# Reshaping a nanobody against a cupin domain-containing protein

The nanobody covered a loop-rich surface of a cupin domain-containing protein from Pseudomonadota, where acidic and basic side chains lay beside a largely nonpolar patch. All structures and outcomes here came from prediction, with nothing measured in an assay.

Target sequence: MKATGFWRYLATPLVFAGMLGISSAAELNPAAVAYKLPDQIPWSPVDARGGQNAVVVGDPSKPGFYMVYTKWTKGNHFSRPHFHPNDRYIVVLQGTWWVGTGPKFDPANTTPMPAGSFVTHFGKQVHWDGAKDEDAVLLIMGEGPATSTAAEEK

Starting nanobody: EVQVVESGGGLVQPGGSLRLSCAASGFTSSSSVEYIGWYRQAPGNQHERVAIISDDGSTWYPDSVKGRFTISRDNAKNTGYLQMNSLKSEDTAVYYCAAEPRYVRFKMYWGQGTQVTVSS

Computed backbone of the complex, before any changes:
């Protein structure tokens, strides 16, 4: 009788769940879930063009899939007309991103992409993009290497 | 493989001068160095851009160093230089060189830094 009672007490899973769960925050299994909260995004310093980047998946300088956060800082910071070898997929996370196509750079001739927009930059097609009066934060994804070829009309 | 190496840091009195060098190597002809930049970081602060030069010779400086700092480069050697004149105590920092390739936009290659200390 007491031996069976001992096993019953040890096999009380409700005590495990209730007792172990009191006021403890859920702990994620790091083998199953990796994450970065917004304040943990490892932004680069501001680069020569007025942008910041954070690689979160892969390595965009090498072959293979990559994902990069990009921030265009406000103040009319734009890339110049260029193209990439592979398609890029872009989600606008914050602000308004301004996109132009073709080899003639003109920031007034751009299309606004507000937060929530999904944009494809097709491989080998000439585009340019940037931010005007507010920062624009993007998630950029594609197959590397993420090379860039200048294509501005001289 | 790409490497960036700074040299020329040291201790100098206010009003003094230093010349920093930045040797960038391992770039291919198709991934030439578009920008060479100098950045500085004092303890507890983010990197501050202090000089930028493009491969066409165009330069940029923040107001805090304009007229005192001069960036130059030797494209044949992939080497950048920062001439720092009229140094002030607020110029004390670790100075980093960064090289940005023309054809890989998300990439900055950093040196390990060189200490500049301006103190009487």
């Amino acid at each position: 009788m007491k031996a069976t009672g001992f096993w019953r007490y040890l096999a009380t899973p409700l005590v495990f769940a209730g007792m172990l769960g009191i006021s403890s925050a859920a702990e994620l299994n790091p083998a199953a879930v990796a994450y970065k909260l917004p304040d943990q995004i490892p932004w680069s310093p501001v680069d020569a063009r007025g942008g910041q980047n954070a690689v979160v998946v892969g390595d965009p300088s090498k072959p293979g899939f990559y994902m990069v956060y990009t921030k265009w800082t406000k103040g009319n910071h734009f890339s110049r007309p260029h193209f990439h070898p592979n398609d890029r997929y872009i989600v606008v996370l914050q602000g308004t991103w301004w996109v132009g196509t073709g080899p003639k750079f003109d920031p007034a001739n751009t299309t606004p992409m507000p937060a929530g927009s999904f944009v494809t930059h097709f491989g080998k097609q000439v585009h340019w993009d940037g931010a005007k009066d507010e920062d624009a934060v993007l998630l950029i994804m594609g197959e590397g290497p993420a090379t860039s070829t200048a294509a501005e009309e001289k | 493989e790409v490497q960036v190496v700074e040299s020329g840091g040291g201790l100098v009195q206010p009003g003094g001068s230093l010349r920093l060098s930045c040797a960038a190597s391992g770039f291919t002809s198709s991934s030439s160095v578009e920008y060479i930049g100098w950045y500085r970081q004092a303890p507890g602060n983010q990197h501050e851009r202090v000089a930028i030069i493009s491969d066409d010779g165009s330069t940029w400086y923040p107001d805090s160093v304009k007229g005192r700092f001069t960036i130059s480069r030797d494209n044949a050697k992939n080497t950048g230089y920062l001439q720092m004149n009229s140094l002030k105590s607020e110029d004390t920092a670790v100075y980093y060189c960064a090289a940005e390739p023309r054809y890989v936009r998300f990439k900055m290659y950093w040196g390990q830094g060189t200490q500049v200390t301006v103190s009487s």

Numbering runs sequentially along each chain, without an antibody scheme. Residues belong to the nanobody unless assigned to the target.

The target's P45–R49 loop met the nanobody's framework and all three binding loops, CDR1 to CDR3. CDR3 also reached target S61, R88, A146 and S148. Each candidate was built on, and compared with, the best design so far, called the parent.

## 1. Y35T and R102G

Y35 in CDR1 rested against target A48 and R49, while R102 in CDR3 grazed target S148. Replacing both was computed to be strongly unfavorable. No reliable pose emerged, but threonine may have been too small to replace the ring's packing.

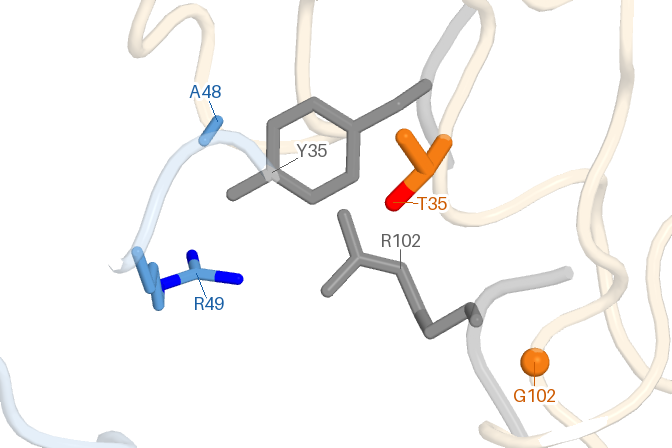
Y35T and R102G with target A48 and R49, showing old side chains in gray, new ones in orange and target residues in blue. Throughout, dashed lines are the polar contacts of just the one model drawn; the discussion ignores those that don't recur across predictions.

## 2. Y103V, R105I and M108Y

In CDR3, Y103 shared a backbone hydrogen bond with target S148, R105 sat near the similarly charged target R88, and M108 lay against target D47. This candidate was inferior by the score.

V103 kept the backbone bond, I105 met target A146, and Y108 hydrogen-bonded to target D47 and N53. F106 lost contact with target R88, but the contacts did not clearly explain the decline.

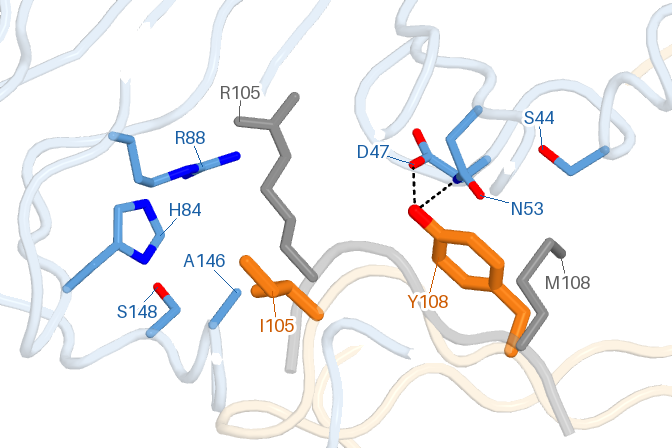
R105I and M108Y with target D47, N53, R88 and A146.

## 3. S32A and R105Q

S32 in CDR1 had no lasting target contact, and R105 held its positive charge near target R88. The pair was expected to help and became the parent.

A32 still made no steady contact. Q105 hydrogen-bonded to target R88, formed a backbone bond with target A146 and leaned on target S148. In this pose, exchanging charge repulsion for hydrogen bonds plausibly contributed, although neither substitution was tested alone.

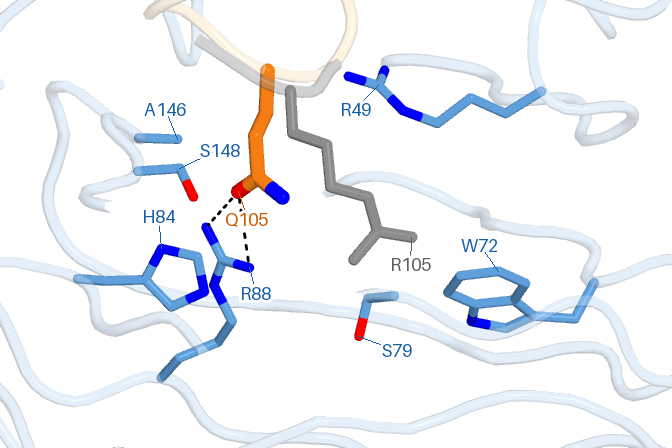
R105Q with target R88, A146 and S148.

## 4. D56E and V104T

D56 in CDR2 made no steady contact, while V104 in CDR3 touched target S61. The substitutions were computed to be unfavorable.

T104 only brushed target S148. Y103 gained packing against target A150, but Q105 lost its backbone bond to target A146, suggesting that CDR3 was less well seated.

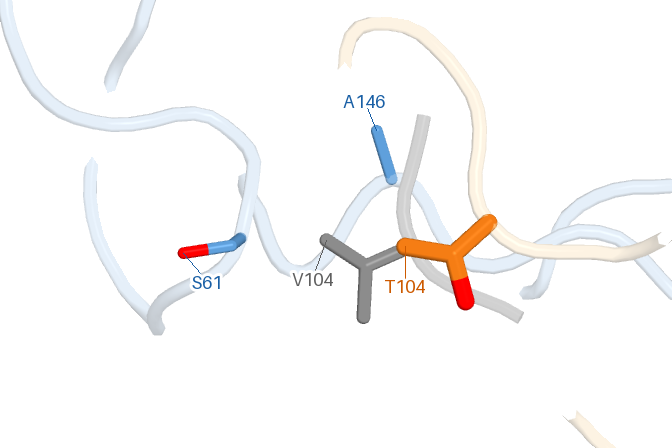
V104T with target S61 and A146.

## 5. E34D and F106L

E34 in CDR1 formed a salt bridge with target R49. F106 in CDR3 nestled among target N53, P60, V68, R88, I140 and A146. The candidate was far inferior by the score and could not be placed confidently.

Both substitutions preserved chemical class while reducing size. Aspartate may have fallen short of the arginine, and leucine may have underfilled the ring's space.

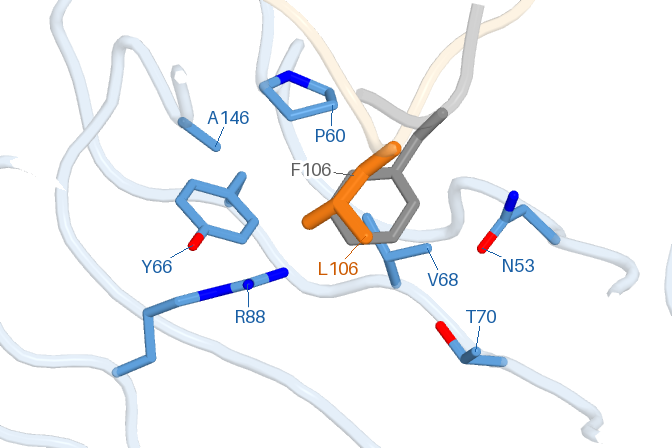
F106L with target N53, P60, V68 and R88.

## 6. E100K, V104W and M108N

E100 in CDR3 lay against target A48 and hydrogen-bonded to its backbone, close to the acidic target D47. V104 and M108 touched target S61 and D47, respectively. Together, the substitutions were expected to hurt badly.

The pose was uncertain. Lysine might seem suited to a nearby aspartate, but its charged tip cannot accept a hydrogen bond as glutamate can. That was one possible cost among three changes.

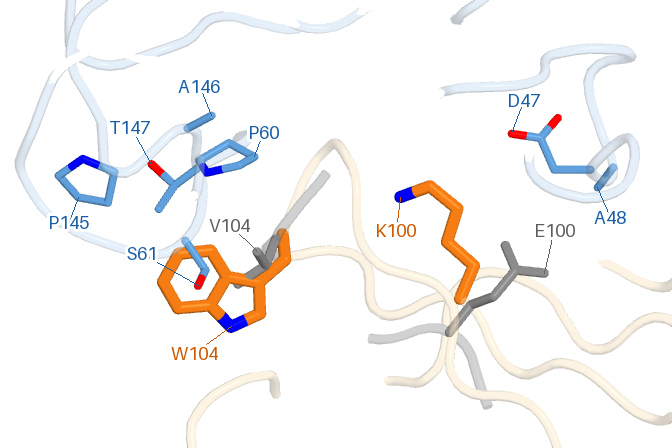
V104W and E100K with target D47, A48 and S61.

## 7. E34I, E100M and F106S

E34 paired with target R49, E100 bonded to the backbone of target A48, and F106 occupied the patch around target V68. Replacing all three was computed to be highly unfavorable, with no dependable pose. Two carboxylates and an aromatic ring vanished together, so their costs could not be separated.

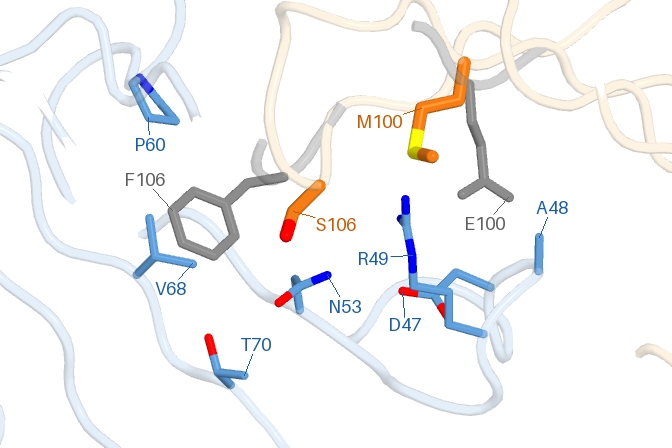
F106S and E100M laid onto the parent's pose, with target D47, A48, N53 and V68.

## 8. Y35A and F106V

Y35 covered target A48 and R49, while F106's neighbors included target P60, V68 and I140. By the score, this candidate was greatly inferior. Its placement was unresolved, but two much smaller side chains probably buried less surface than the rings had.

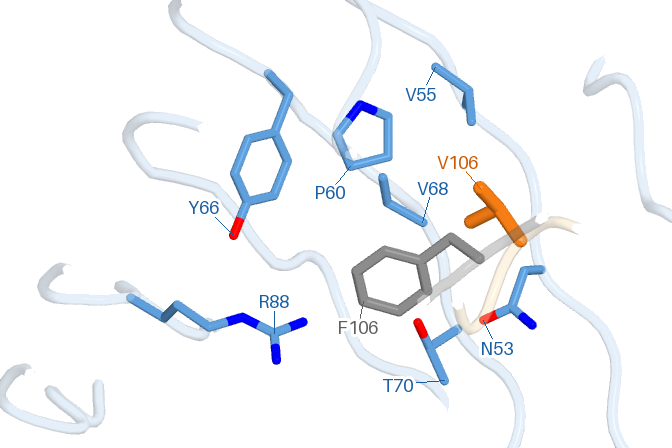
F106V with target N53, P60 and V68.

## 9. F106I and K107T

F106 sat in the largely nonpolar patch, and its CDR3 neighbor K107 touched target S61. The pair was expected to hurt severely, and no trustworthy pose resulted. Branched isoleucine may have fitted poorly where a flat ring had been, though losing the lysine could also have mattered.

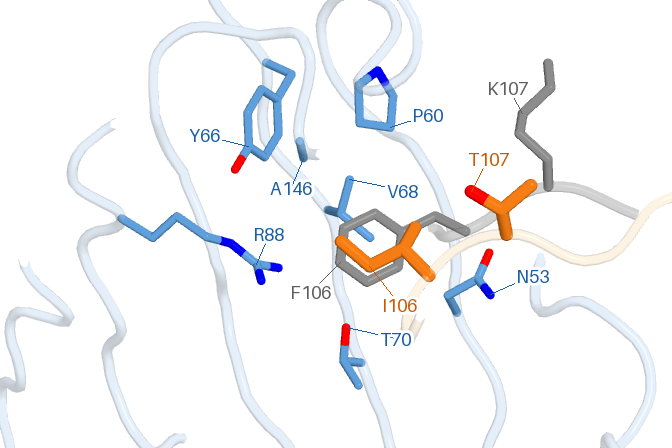
F106I and K107T with target P60, V68 and R88.

## 10. Y35L, Y103I and K107E

Y35 lay over target A48 and R49, Y103 skimmed target A146 through S148, and K107 met target S61. The combination was computed to be very unfavorable. With no reliable pose, the two lost rings and the charge reversal all remained possible causes.

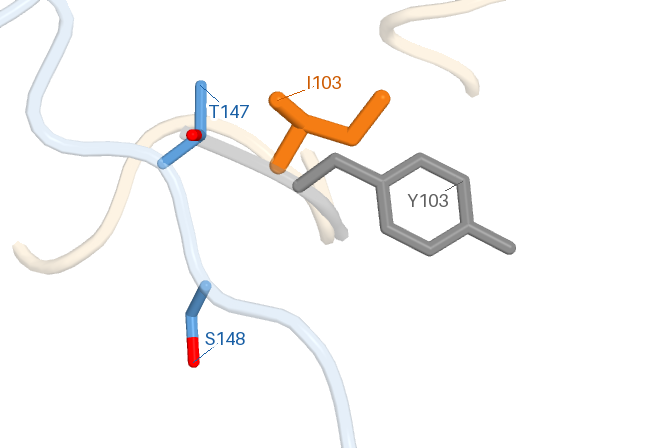
Y103I laid onto the parent's pose, with target T147 and S148.

## 11. D56E, P101G and Q105I

Neither D56 nor CDR3's P101 touched the target consistently, whereas Q105 hydrogen-bonded to target R88 and A146. This candidate was inferior to the parent by the score.

I105 made only glancing contacts, although Y103 reached target T149 and F106 reached target Y66. The lost hydrogen bonds, or glycine's added flexibility, may have outweighed those gains.

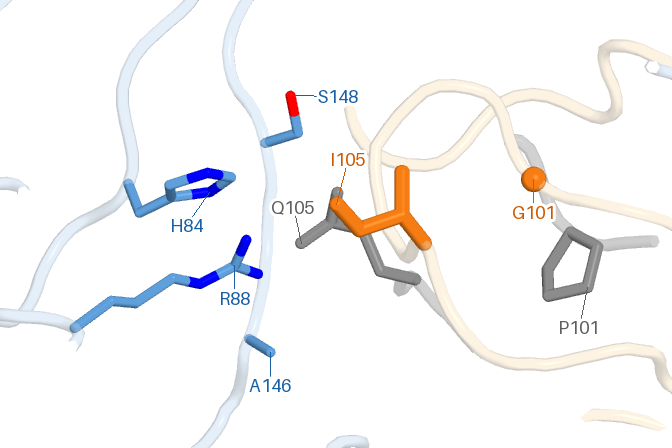
Q105I and P101G with target H84, R88, A146 and S148.

## 12. Y35F and E100K

Y35 pressed against target A48 and R49, and E100 bonded to the backbone of target A48. These substitutions were expected to hurt considerably, and the pose was indeterminate.

Phenylalanine removed only a hydroxyl. The charge reversal, shared with candidate 6, seemed the likelier cause but was not isolated.

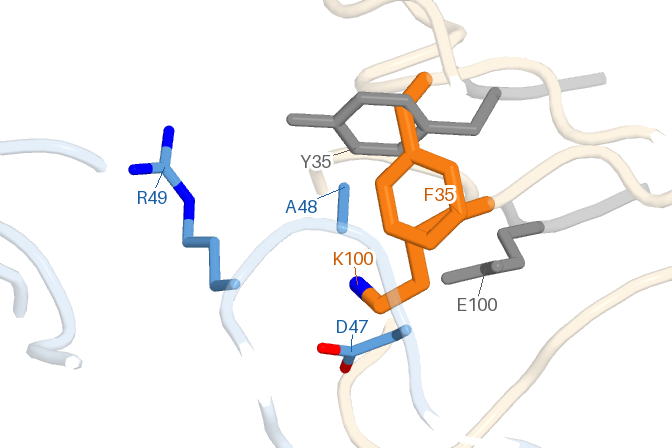
Y35F and E100K with target D47, A48 and R49.

## 13. Q105S and F106N

Q105 bonded to target R88 and A146, both of which also bordered the F106 ring. Changing these neighbors was computed to be strongly unfavorable.

The nanobody shifted, and V104 left target S61. S105 merely grazed target S148, as N106 did target D47, R49 and N53. The smaller polar side chains apparently could not anchor CDR3.

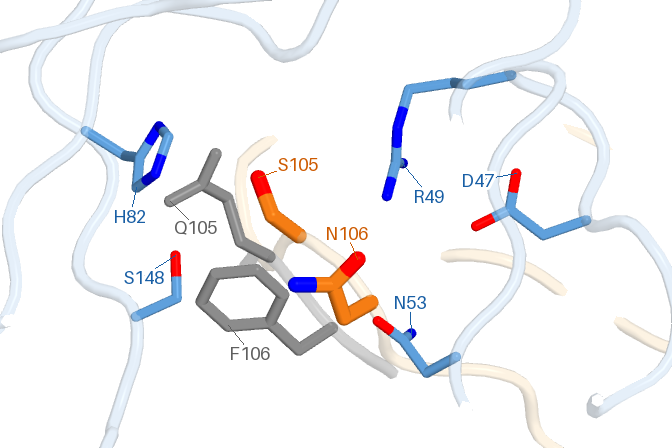
F106N and Q105S with target D47, R49, N53 and S148, the parent laid onto the new pose.

## 14. E100R and V104E

E100 engaged target A48 beside target D47, while V104 rested on target S61. The score rated this candidate far inferior, and no confident placement emerged. Arginine, like lysine, probably could not replace glutamate's hydrogen bond, though the new charge at 104 might have contributed.

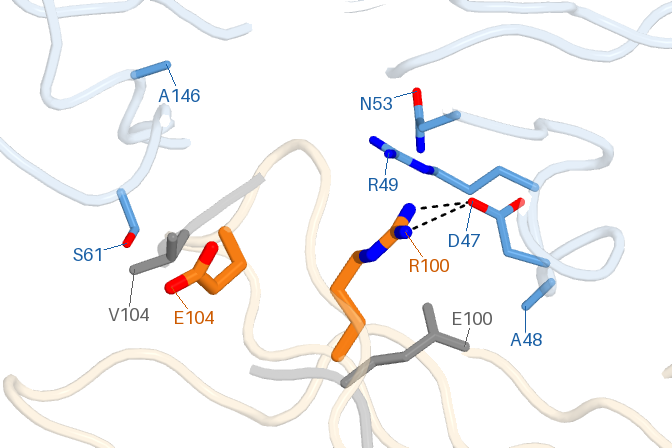
E100R and V104E with target D47, A48 and S61.

## 15. Y35L and E100D

Y35 and E100 both lay against target A48, with Y35 also touching target R49. The pair was expected to hurt greatly.

L35 kept both partners. D100 formed a salt bridge with target R49 but lost the packing and hydrogen bond at target A48. Negative charge alone seemed insufficient: glutamate's reach, the ring at 35, or both probably mattered.

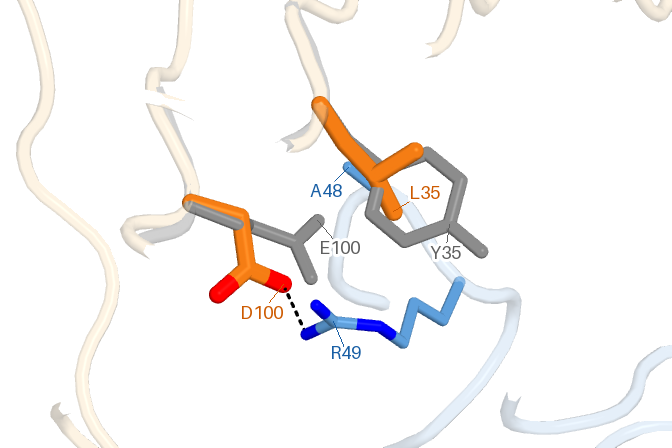
E100D and Y35L with target A48 and R49, the parent laid onto the new pose.

## 16. D56E, V104T and Q105R

D56 had no steady partner, V104 touched target S61, and Q105 engaged target R88, A146 and S148. This candidate was superior by the score and became the parent.

The pose shifted. R105 formed a salt bridge with target D47 and lay against target R49, W72 and S79, despite the like charge of target R49. T104 met target S148, Y103 gained contacts with target R80 and S148, and F106 left target P60 and V68. E56 had no lasting contact.

Only Q105R distinguished this design from candidate 4, so arginine made the difference in this background. The residue replaced in candidate 3 probably suited its new surroundings better than its earlier place beside target R88.

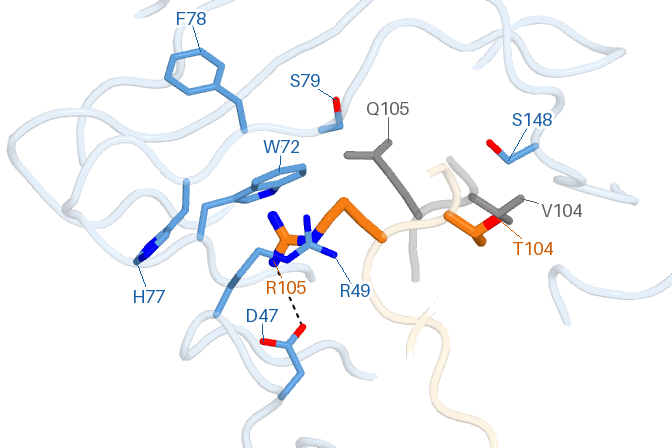
Q105R and V104T with target D47, W72, S79 and S148, the previous parent laid onto the new pose.

## 17. S31N and P101L

Neither S31 in CDR1 nor P101 in CDR3 had a stable target contact. The substitutions were computed to be favorable, and both were carried forward.

N31 brushed target S148. L101 made a backbone hydrogen bond with target R49, and E100 gained a salt bridge to that residue, while the nanobody's own R49 lost contacts with target V46 and A48. Removing proline frees a backbone NH and relaxes the chain, which may have helped CDR3 settle.

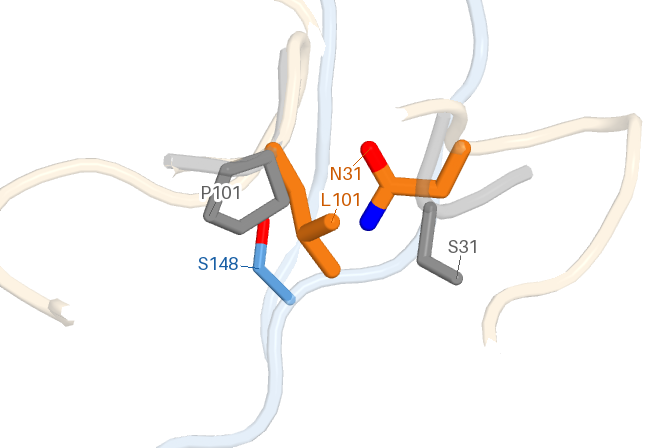
P101L and S31N with target S148.

## 18. Y35H and Y61S

Y35 still covered target A48 and R49, while Y61 in CDR2 had no steady contact. The pair was computed to be roughly neutral, so the parent was retained.

H35 kept the same partners, S61 gained none, and framework Y39 picked up target P45. Histidine's flat ring apparently stood in for tyrosine's.

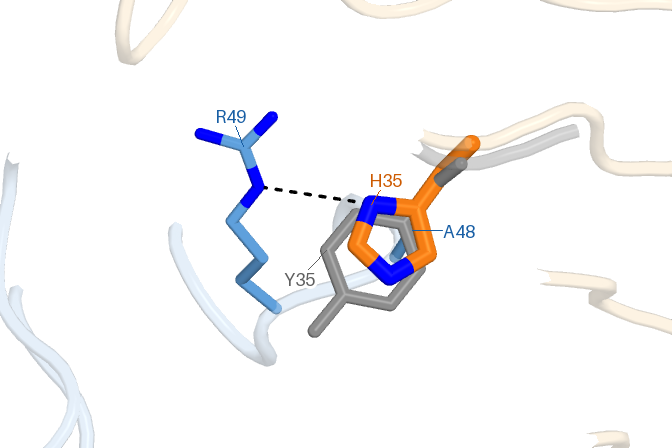
Y35H with target A48 and R49.

## What this target wants from a binder

Candidate 17 was the best overall, carrying S31N, S32A, D56E, P101L and V104T, with arginine restored at 105. It was far superior to the start by the score, and its interface was confidently predicted.

Final nanobody: EVQVVESGGGLVQPGGSLRLSCAASGFTSSNAVEYIGWYRQAPGNQHERVAIISDEGSTWYPDSVKGRFTISRDNAKNTGYLQMNSLKSEDTAVYYCAAELRYTRFKMYWGQGTQVTVSS

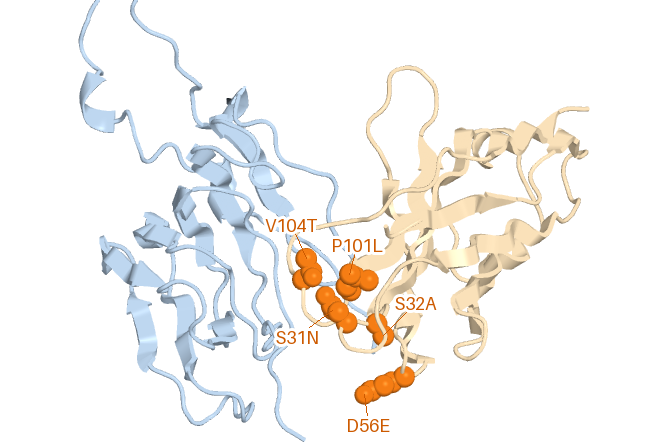
The final complex, with the target in pale blue, the nanobody in pale orange and side chains that differ from the start as orange spheres.

The predictions favored a close grip on the target's P45–R49 loop: glutamates at 34 and 100 to pair with target R49, and a flat ring at 35, tyrosine or histidine, over target A48. Framework Y39, H47, R49 and W110, along with CDR2's I52, supported that grip but were never varied.

In CDR3, the favored arrangement placed L101's backbone at target R49, Y103 against target R80, A150 and E152, T104 on target S148, and the long R105 side chain against target W72 and S79. F106 ended up across target G51–N53 and T70–W72. The preferences at 104 and 105 appeared to depend on each other and on the pose.

The predictions argued against positive charge at 100, shorter acids at 34 or 100, and nonaromatic residues at 35 or 106. Every candidate with such a change fared far worse, although each also carried other substitutions.